# Minibinder substitutions against a Clostridium perfringens helix-turn-helix domain protein

The target is a helix-turn-helix domain protein from Clostridium perfringens.

Target sequence: MNERLKKIRESLNLTQEEFANKLGLGRSTIAGFESGRIIQDRTIKTICKTFKINENWFKTGEGDMYISLSDSSQFNEILAEWLVDSNPLTKETLMLLASLNEEDFKVVSRILKGLVQNK

Starting binder sequence: SEFYMGLLKAIIKAIASAPSTQEAIRTTKSLITEHEAMKREAQEALKTAGGEEEEALREAVNALMSLLRLLRKTLRKFERKARAEAAQ

The predicted pose of the binder on its target:
Amino acid sequence: MNERLKKIRESLNLTQEEFANKLGLGRSTIAGFESGRIIQDRTIKTICKTFKINENWFKTGEGDMYISLSDSSQFNEILAEWLVDSNPLTKETLMLLASLNEEDFKVVSRILKGLVQNK
Amino acid sequence: SEFYMGLLKAIIKAIASAPSTQEAIRTTKSLITEHEAMKREAQEALKTAGGEEEEALREAVNALMSLLRLLRKTLRKFERKARAEAAQ
């Protein structure tokens, strides 16, 4: 695990100080971790969240170093935020999008792309 | 998959149409129970399935697991919102 921490930092082209700063830690703490000091589970989770690291890979070496952005986790966070939003426009928009057939959804998607890209 | 998208659309419609945070919580909990039951049925059917049926059932289980993650996250957010509304 500690060797994989160094791999994360080097893959990002960061010094120990820069890496520590992004985590809210001191450089000496990162140097200690890379030298074999035990990394607490809370700190492991913070590292993985900050740099989008696959926690299983970090703990075991299995799988890919980075979380795929096609993973449903980020999508689920955004969708859950919209579902909880009390704004009536958000609710109406979600209802309309969920009700479109495939053909109309393609049209709406093209319109939305144009609006976002022209900003 | 068509199975995933069909259920996702139904989830969105059910939750977005809820008239209050408390009704949304009840709806979300009901959806969790329903989708957990569907997953159990699909897993049971997998014990004897083969070929294309086995593949379709594995895709259904994967879709249901993904939808359950969404539903549980949504429930936690609604419960947080309900607490915030009570505190004003």
């Amino acid at each position: 695990m500690n060797e994989r921490l160094k791999k994360i930092r080097e893959s990002l082209n960061l010094t120990q100080e820069e890496f520590a700063n992004k985590l809210g830690l001191g450089r000496s703490t990162i140097a200690g971790f890379e030298s074999g000091r035990i990394i607490q589970d809370r700190t492991i989770k913070t590292i993985c969240k900050t740099f989008k690291i696959n926690e299983n890979w970090f703990k075991t070496g299995e799988g890919d170093m980075y979380i795929s952005l096609s993973d449903s986790s980020q999508f689920n966070e955004i969708l859950a935020e919209w579902l909880v939003d009390s704004n009536p426009l958000t609710k109406e928009t979600l209802m309309l999008l969920a009700s479109l057939n495939e053909e109309d959804f393609k049209v709406v998607s093209r319109i939305l792309k144009g609006l976002v890209q022209n900003k | 998959s068509e199975f995933y998208m069909g259920l996702l659309k139904a989830i969105i419609k059910a939750i977005a149409s809820a008239p209050s945070t408390q009704e949304a919580i009840r709806t979300t909990k009901s959806l969790i129970t329903e989708h957990e039951a569907m997953k159990r049925e699909a897993q049971e059917a997998l014990k004897t399935a083969g070929g294309e049926e086995e593949e379709a059932l594995r895709e259904a289980v994967n879709a249901l697991m993904s939808l359950l993650r969404l539903l549980r996250k949504t429930l936690r957010k609604f419960e947080r919102k309900a607490r915030a509304e009570a505190a004003q």

All structures and binding outcomes described here are computed, not measured.

## 1. Ile12Trp

Ile12Trp weakens predicted binding relative to the starting design. Ile12, in the binder's first helix, nestles against target Leu79, Leu83, Leu94 and Ala98, whereas the mutant cannot be placed reliably on the target. The indole is probably too large for this hydrophobic site.

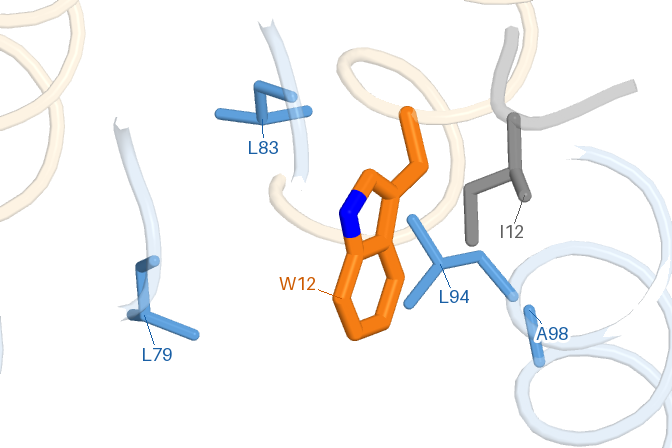
Ile12Trp, with the old side chain in gray, the new one in orange, and target Leu79, Leu83, Leu94 and Ala98 in blue. The close-ups each come from a single predicted structure, whose polar contacts are dashed; the text follows the consensus of the predictions, so the two can differ.

## 2. Lys81Gln

Lys81Gln leaves predicted affinity about the same, so the starting design remains the running best. In the binder's third helix, Lys81 touches target Val84 and hydrogen-bonds to its backbone. Glutamine keeps only the packing and the binder shifts, which suggests that the hydrogen bond is dispensable.

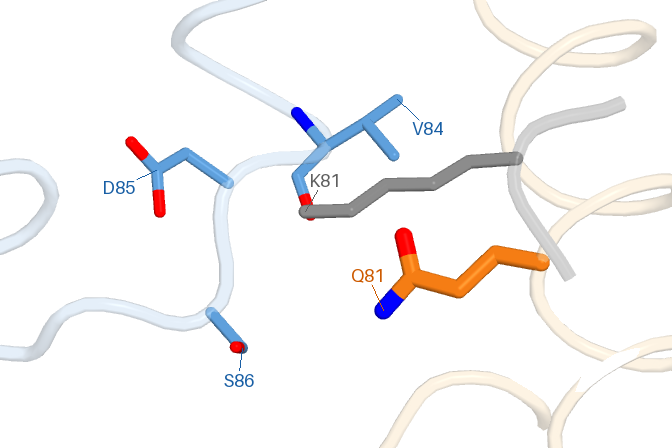
Lys81Gln beside target Val84, Asp85 and Ser86.

## 3. Ala16Leu

With Ala16Leu, predicted binding is stronger, and the mutant becomes the running best. Alanine at this first-helix position reaches only target Met95, while leucine also meets Leu83 and Leu94. The longer side chain likely buries hydrophobic surface that a methyl group leaves uncovered.

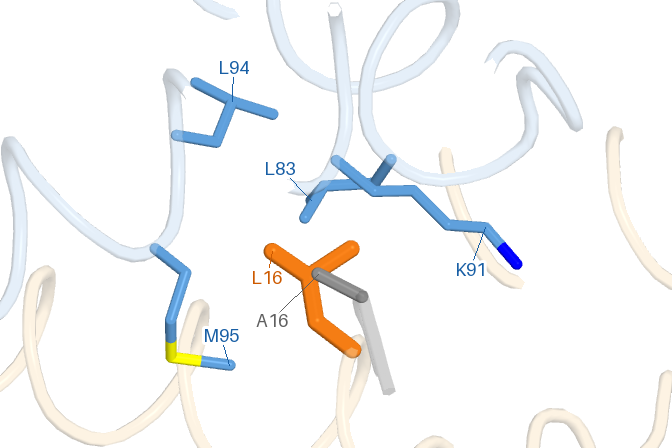
Ala16Leu with target Leu83, Lys91, Leu94 and Met95.

## 4. Lys9Phe

Lys9Phe is level with the running best by the score and is not kept. Lys9, in the first helix, lies against target Ala98 and hydrogen-bonds to the Leu100 backbone. Phenylalanine trades that bond for contact with target Phe105, while binder Lys13 loses touch with target Ser99. The gain and losses may cancel.

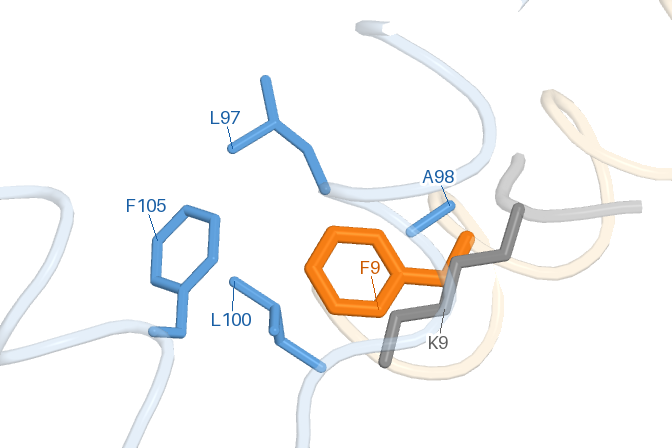
Lys9Phe near target Leu97, Ala98, Leu100 and Phe105.

## 5. Thr74Gln

Predicted affinity is far lower with Thr74Gln. The compact threonine in the third helix rests on target Leu83, and the mutant yields no dependable model of the complex. A longer, polar side chain may be hard to accommodate against this leucine.

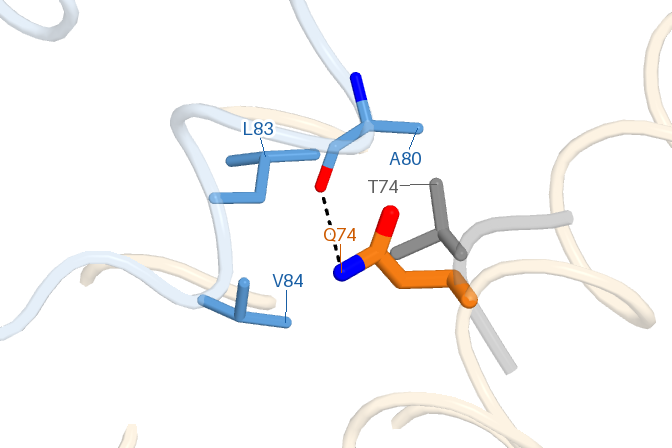
Thr74Gln with target Ala80, Leu83 and Val84.

## 6. Lys9Arg

Lys9Arg makes no appreciable difference to predicted binding, and lysine stays. Arginine preserves the positive charge and the contact with target Ala98, but lacks the hydrogen bond to the Leu100 backbone. As with phenylalanine, losing that bond appears to cost little.

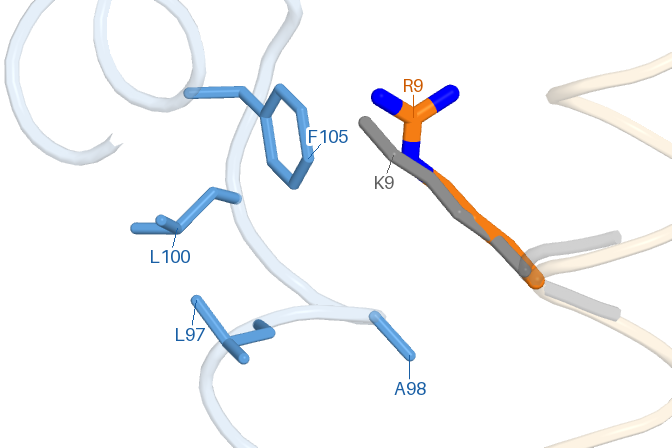
Lys9Arg beside target Leu97, Ala98, Leu100 and Phe105.

## 7. Ser66Tyr

By the score, Ser66Tyr roughly ties the running best and is set aside. Serine in the third helix only grazes target Ser72 and Asn76, whereas tyrosine reaches Leu69. Elsewhere, binder Gln43 gains a backbone hydrogen bond with target Asn13, and binder Glu54 a salt bridge with target Lys22. Binder Arg58 also approaches that lysine, so repulsion may offset the gains.

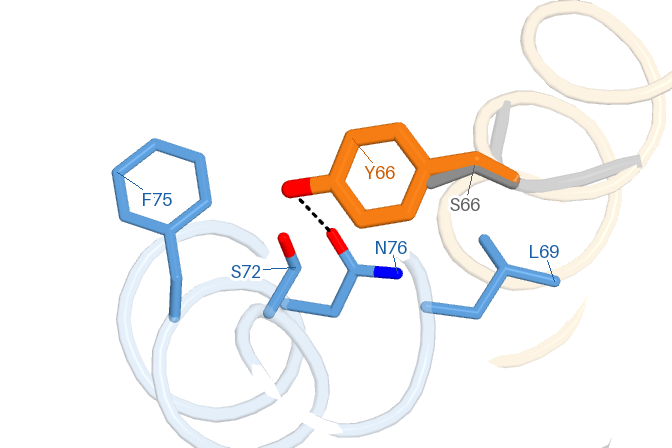
Ser66Tyr near target Leu69, Ser72, Phe75 and Asn76, with the old binder overlaid on the new pose.

## 8. Leu70Trp

Leu70Trp makes predicted binding much weaker. Leucine in the third helix fits against target Asn76, Leu79 and Ala80, but with tryptophan the bound arrangement becomes uncertain. As at binder position 12, a bulky ring probably crowds a site suited to an aliphatic side chain.

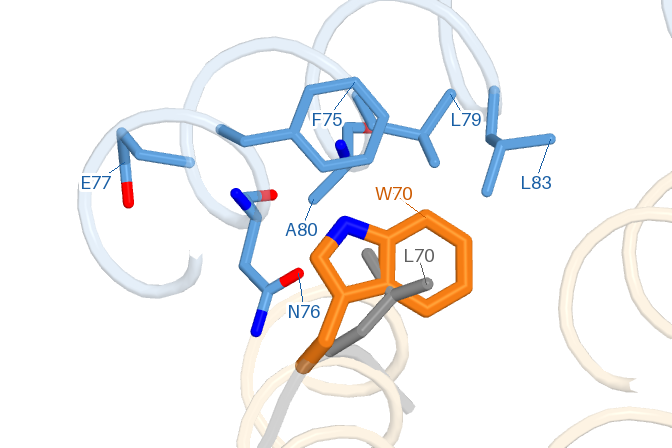
Leu70Trp laid onto the earlier pose, with target Phe75, Asn76, Glu77, Leu79, Ala80 and Leu83.

## 9. Met65Asp

Predicted affinity is essentially unchanged by Met65Asp, and methionine is retained. Neither side chain at this third-helix position makes a consistent contact with the target, which may be why the added charge is tolerated.

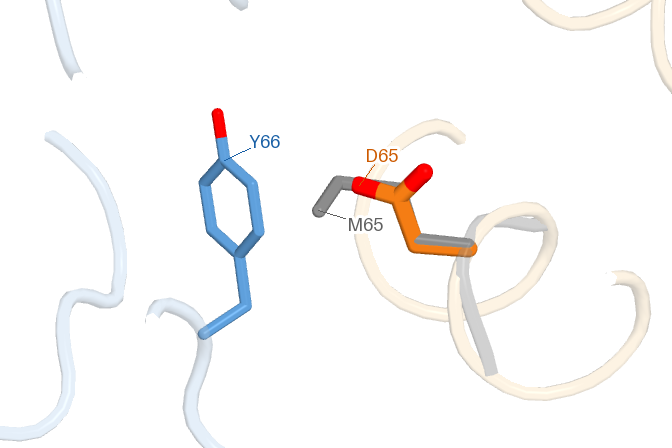
Met65Asp and target Tyr66, with the old binder superimposed on the new pose.

## 10. Lys77Ile

The Lys77Ile mutant is inferior by the score. Lys77, in the binder's third helix, forms salt bridges with target Glu77 and Glu81 and lies along Ala80, Glu81 and Val84. Isoleucine keeps only Ala80 and Val84. Binder Lys73 also loses target Asn76, and binder Lys81 loses its packing on target Val84 and its hydrogen bond to Ser86. This disturbance of neighbours by a branched side chain may account for the decline.

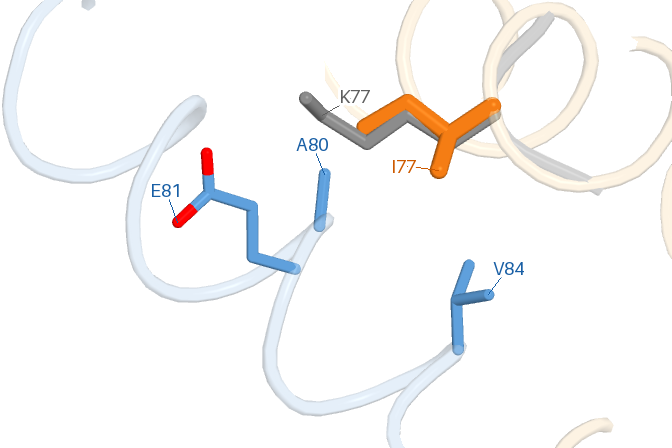
Lys77Ile against target Ala80, Glu81 and Val84, with the old binder overlaid on the new pose.

## 11. Ser66His

Ser66His gives similar predicted binding and is not carried forward. Serine brushes target Ser72 and Asn76, and histidine brushes only Asn76, so the ring seems to add no useful packing.

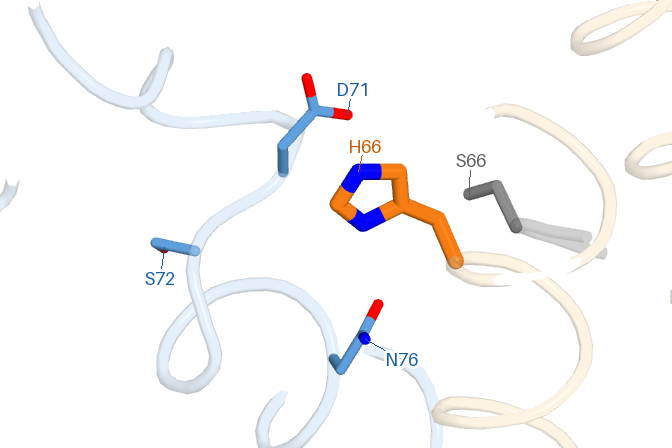
Ser66His near target Asp71, Ser72 and Asn76.

## 12. Lys73His

With Lys73His, predicted affinity holds about steady, and the running best stands. The third-helix lysine contacts target Asn76, Glu77 and Ala80, forming a salt bridge with the glutamate. Histidine gives up Asn76 but still touches Glu77 and Ala80, and its hydrogen bond to Glu77 may stand in for the salt bridge.

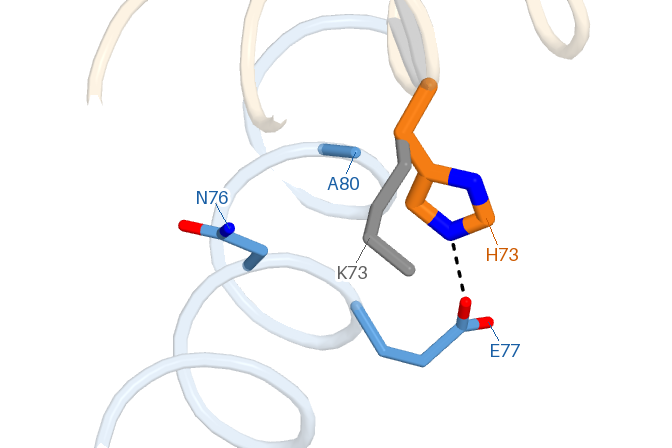
Lys73His beside target Asn76, Glu77 and Ala80, with the old binder laid onto the new pose.

## 13. Lys77Gly

Lys77Gly is comparable to the running best by the score and is not adopted. Glycine forfeits the salt bridges to target Glu77 and Glu81 and scarcely reaches Val84. Meanwhile, binder Tyr4 meets target Ser70 and binder Ser66 hydrogen-bonds to target Asp71, possibly compensating. Lost salt bridges alone therefore seem insufficient to explain the isoleucine result.

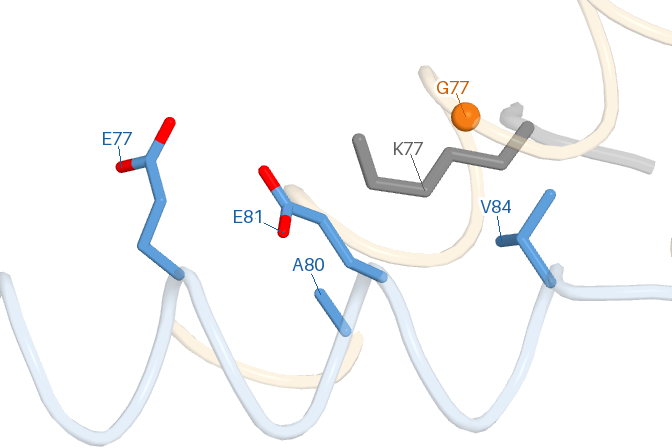
Lys77Gly with target Glu77, Ala80, Glu81 and Val84.

## 14. Leu8Ser

The Leu8Ser substitution lowers predicted affinity. Leucine in the first helix makes only glancing contact with target Phe75 and Leu79, and serine has no lasting contact. So small a loss hardly explains the result, though leucine may also support the binder's own fold.

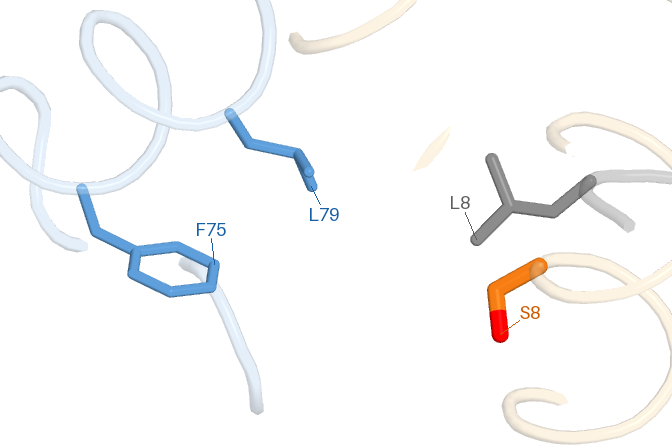
Leu8Ser near target Phe75 and Leu79.

## 15. Lys13Phe

Predicted binding is weaker for Lys13Phe. The first-helix lysine stretches across target Met95, Ala98 and Ser99, and phenylalanine keeps Met95 and Ala98 but misses Ser99. A flexible chain with a charged tip may suit this partly polar surface better than a rigid ring.

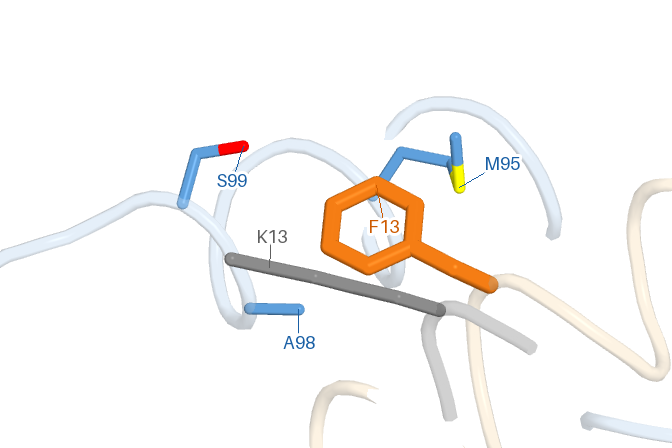
Lys13Phe against target Met95, Ala98 and Ser99.

## 16. Asn62Ile

Asn62Ile is superior by the score and joins Ala16Leu in the running best. Asparagine at this third-helix position has no stable partner on the target, while isoleucine settles against target Tyr66. Binder Leu46 and Met65 also gain contacts with target Leu12 and Ser11, respectively, and binder Glu54 forms a salt bridge with target Lys22. Nonpolar packing on the tyrosine plausibly anchors a wider interface.

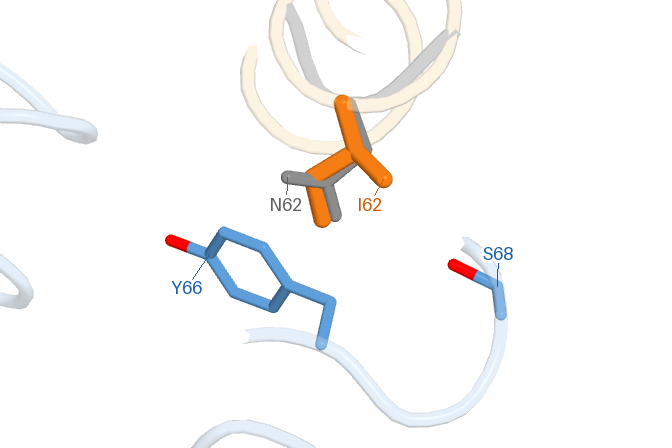
Asn62Ile near target Tyr66 and Ser68, with the old binder superimposed on the new pose.

## 17. Phe78Tyr

Phe78Tyr has little effect on predicted binding, so phenylalanine stays. Either ring in the third helix leans on target Val84, and tyrosine adds a hydrogen bond to the Leu83 backbone. That bond may only repay the cost of taking the hydroxyl out of water.

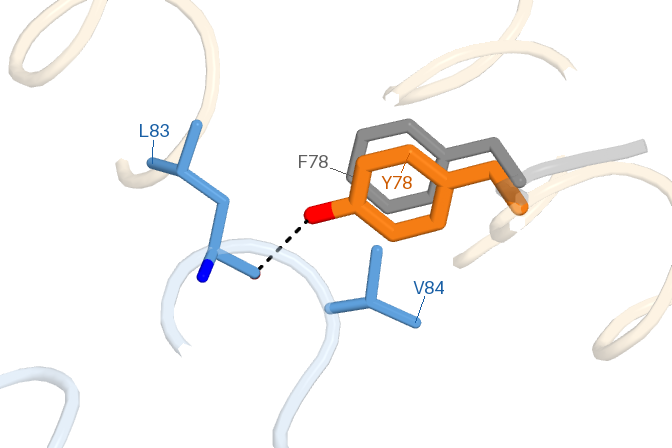
Phe78Tyr beside target Leu83 and Val84.

## 18. Arg58Ile

Arg58Ile gives much higher predicted affinity and is kept. Arginine in the third helix only skims target Leu12, whereas isoleucine packs against target Phe51. Binder Leu46 additionally reaches target Leu14 and Lys22, and binder Val61 meets target Leu12. Replacing a long, charged side chain with a compact, nonpolar one probably lets the binder close onto this largely hydrophobic patch.

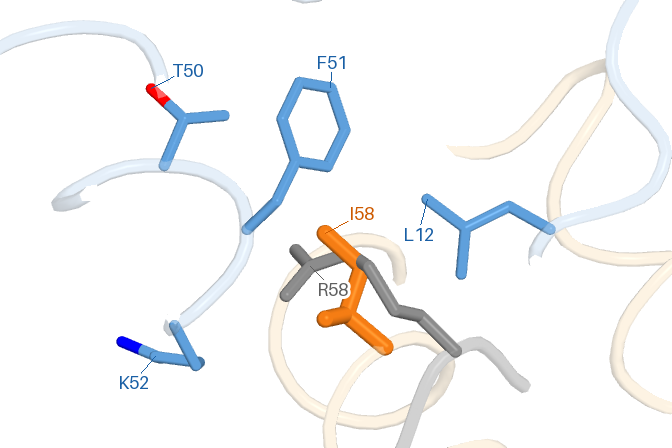
Arg58Ile with target Leu12, Thr50, Phe51 and Lys52.

## Overall best and what the predictions favor

The best design carries Ala16Leu/Arg58Ile/Asn62Ile. Its predicted binding is far stronger than that of the starting design, and its interface is modelled with confidence.

Final binder sequence: SEFYMGLLKAIIKAILSAPSTQEAIRTTKSLITEHEAMKREAQEALKTAGGEEEEALIEAVIALMSLLRLLRKTLRKFERKARAEAAQ

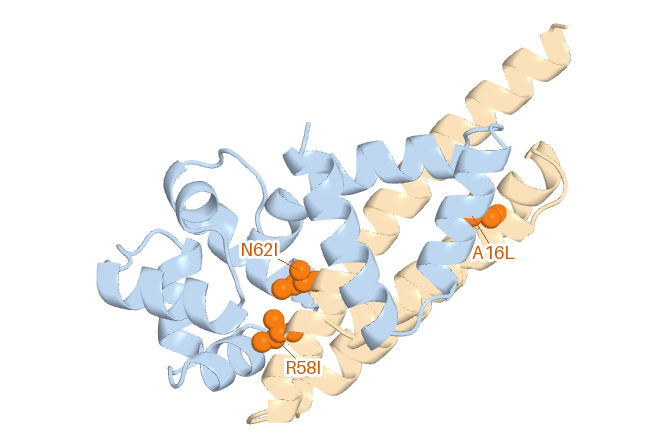
The whole final complex, with the target in pale blue, the binder in pale orange, and the Ala16Leu/Arg58Ile/Asn62Ile side chains as orange spheres.

The predictions favor medium-sized aliphatic side chains on two target surfaces. On the first, formed by target Leu79, Leu83, Leu94, Met95 and Ala98, binder Ile12, Leu16 and Leu70 supply the packing, alongside the compact Thr74 and with Leu8 at the edge. On the second, binder Ile58 and Ile62 cover target Phe51 and Tyr66, while binder Leu46 and Val61 meet target Leu12.

Polar contacts look more negotiable. Binder Lys73 and Lys77 complement target Glu77 and Glu81, yet histidine at 73 or glycine at 77 scores about as well. The substitutions tried at binder positions 9, 65, 66, 78 and 81 barely change predicted affinity.

For the binder, the predictions argue against tryptophan at 12 or 70, glutamine at 74, serine at 8, phenylalanine at 13 and isoleucine at 77. They favor preserving the close-fitting core, with leucine at 16 and isoleucine in place of charged or polar residues at 58 and 62.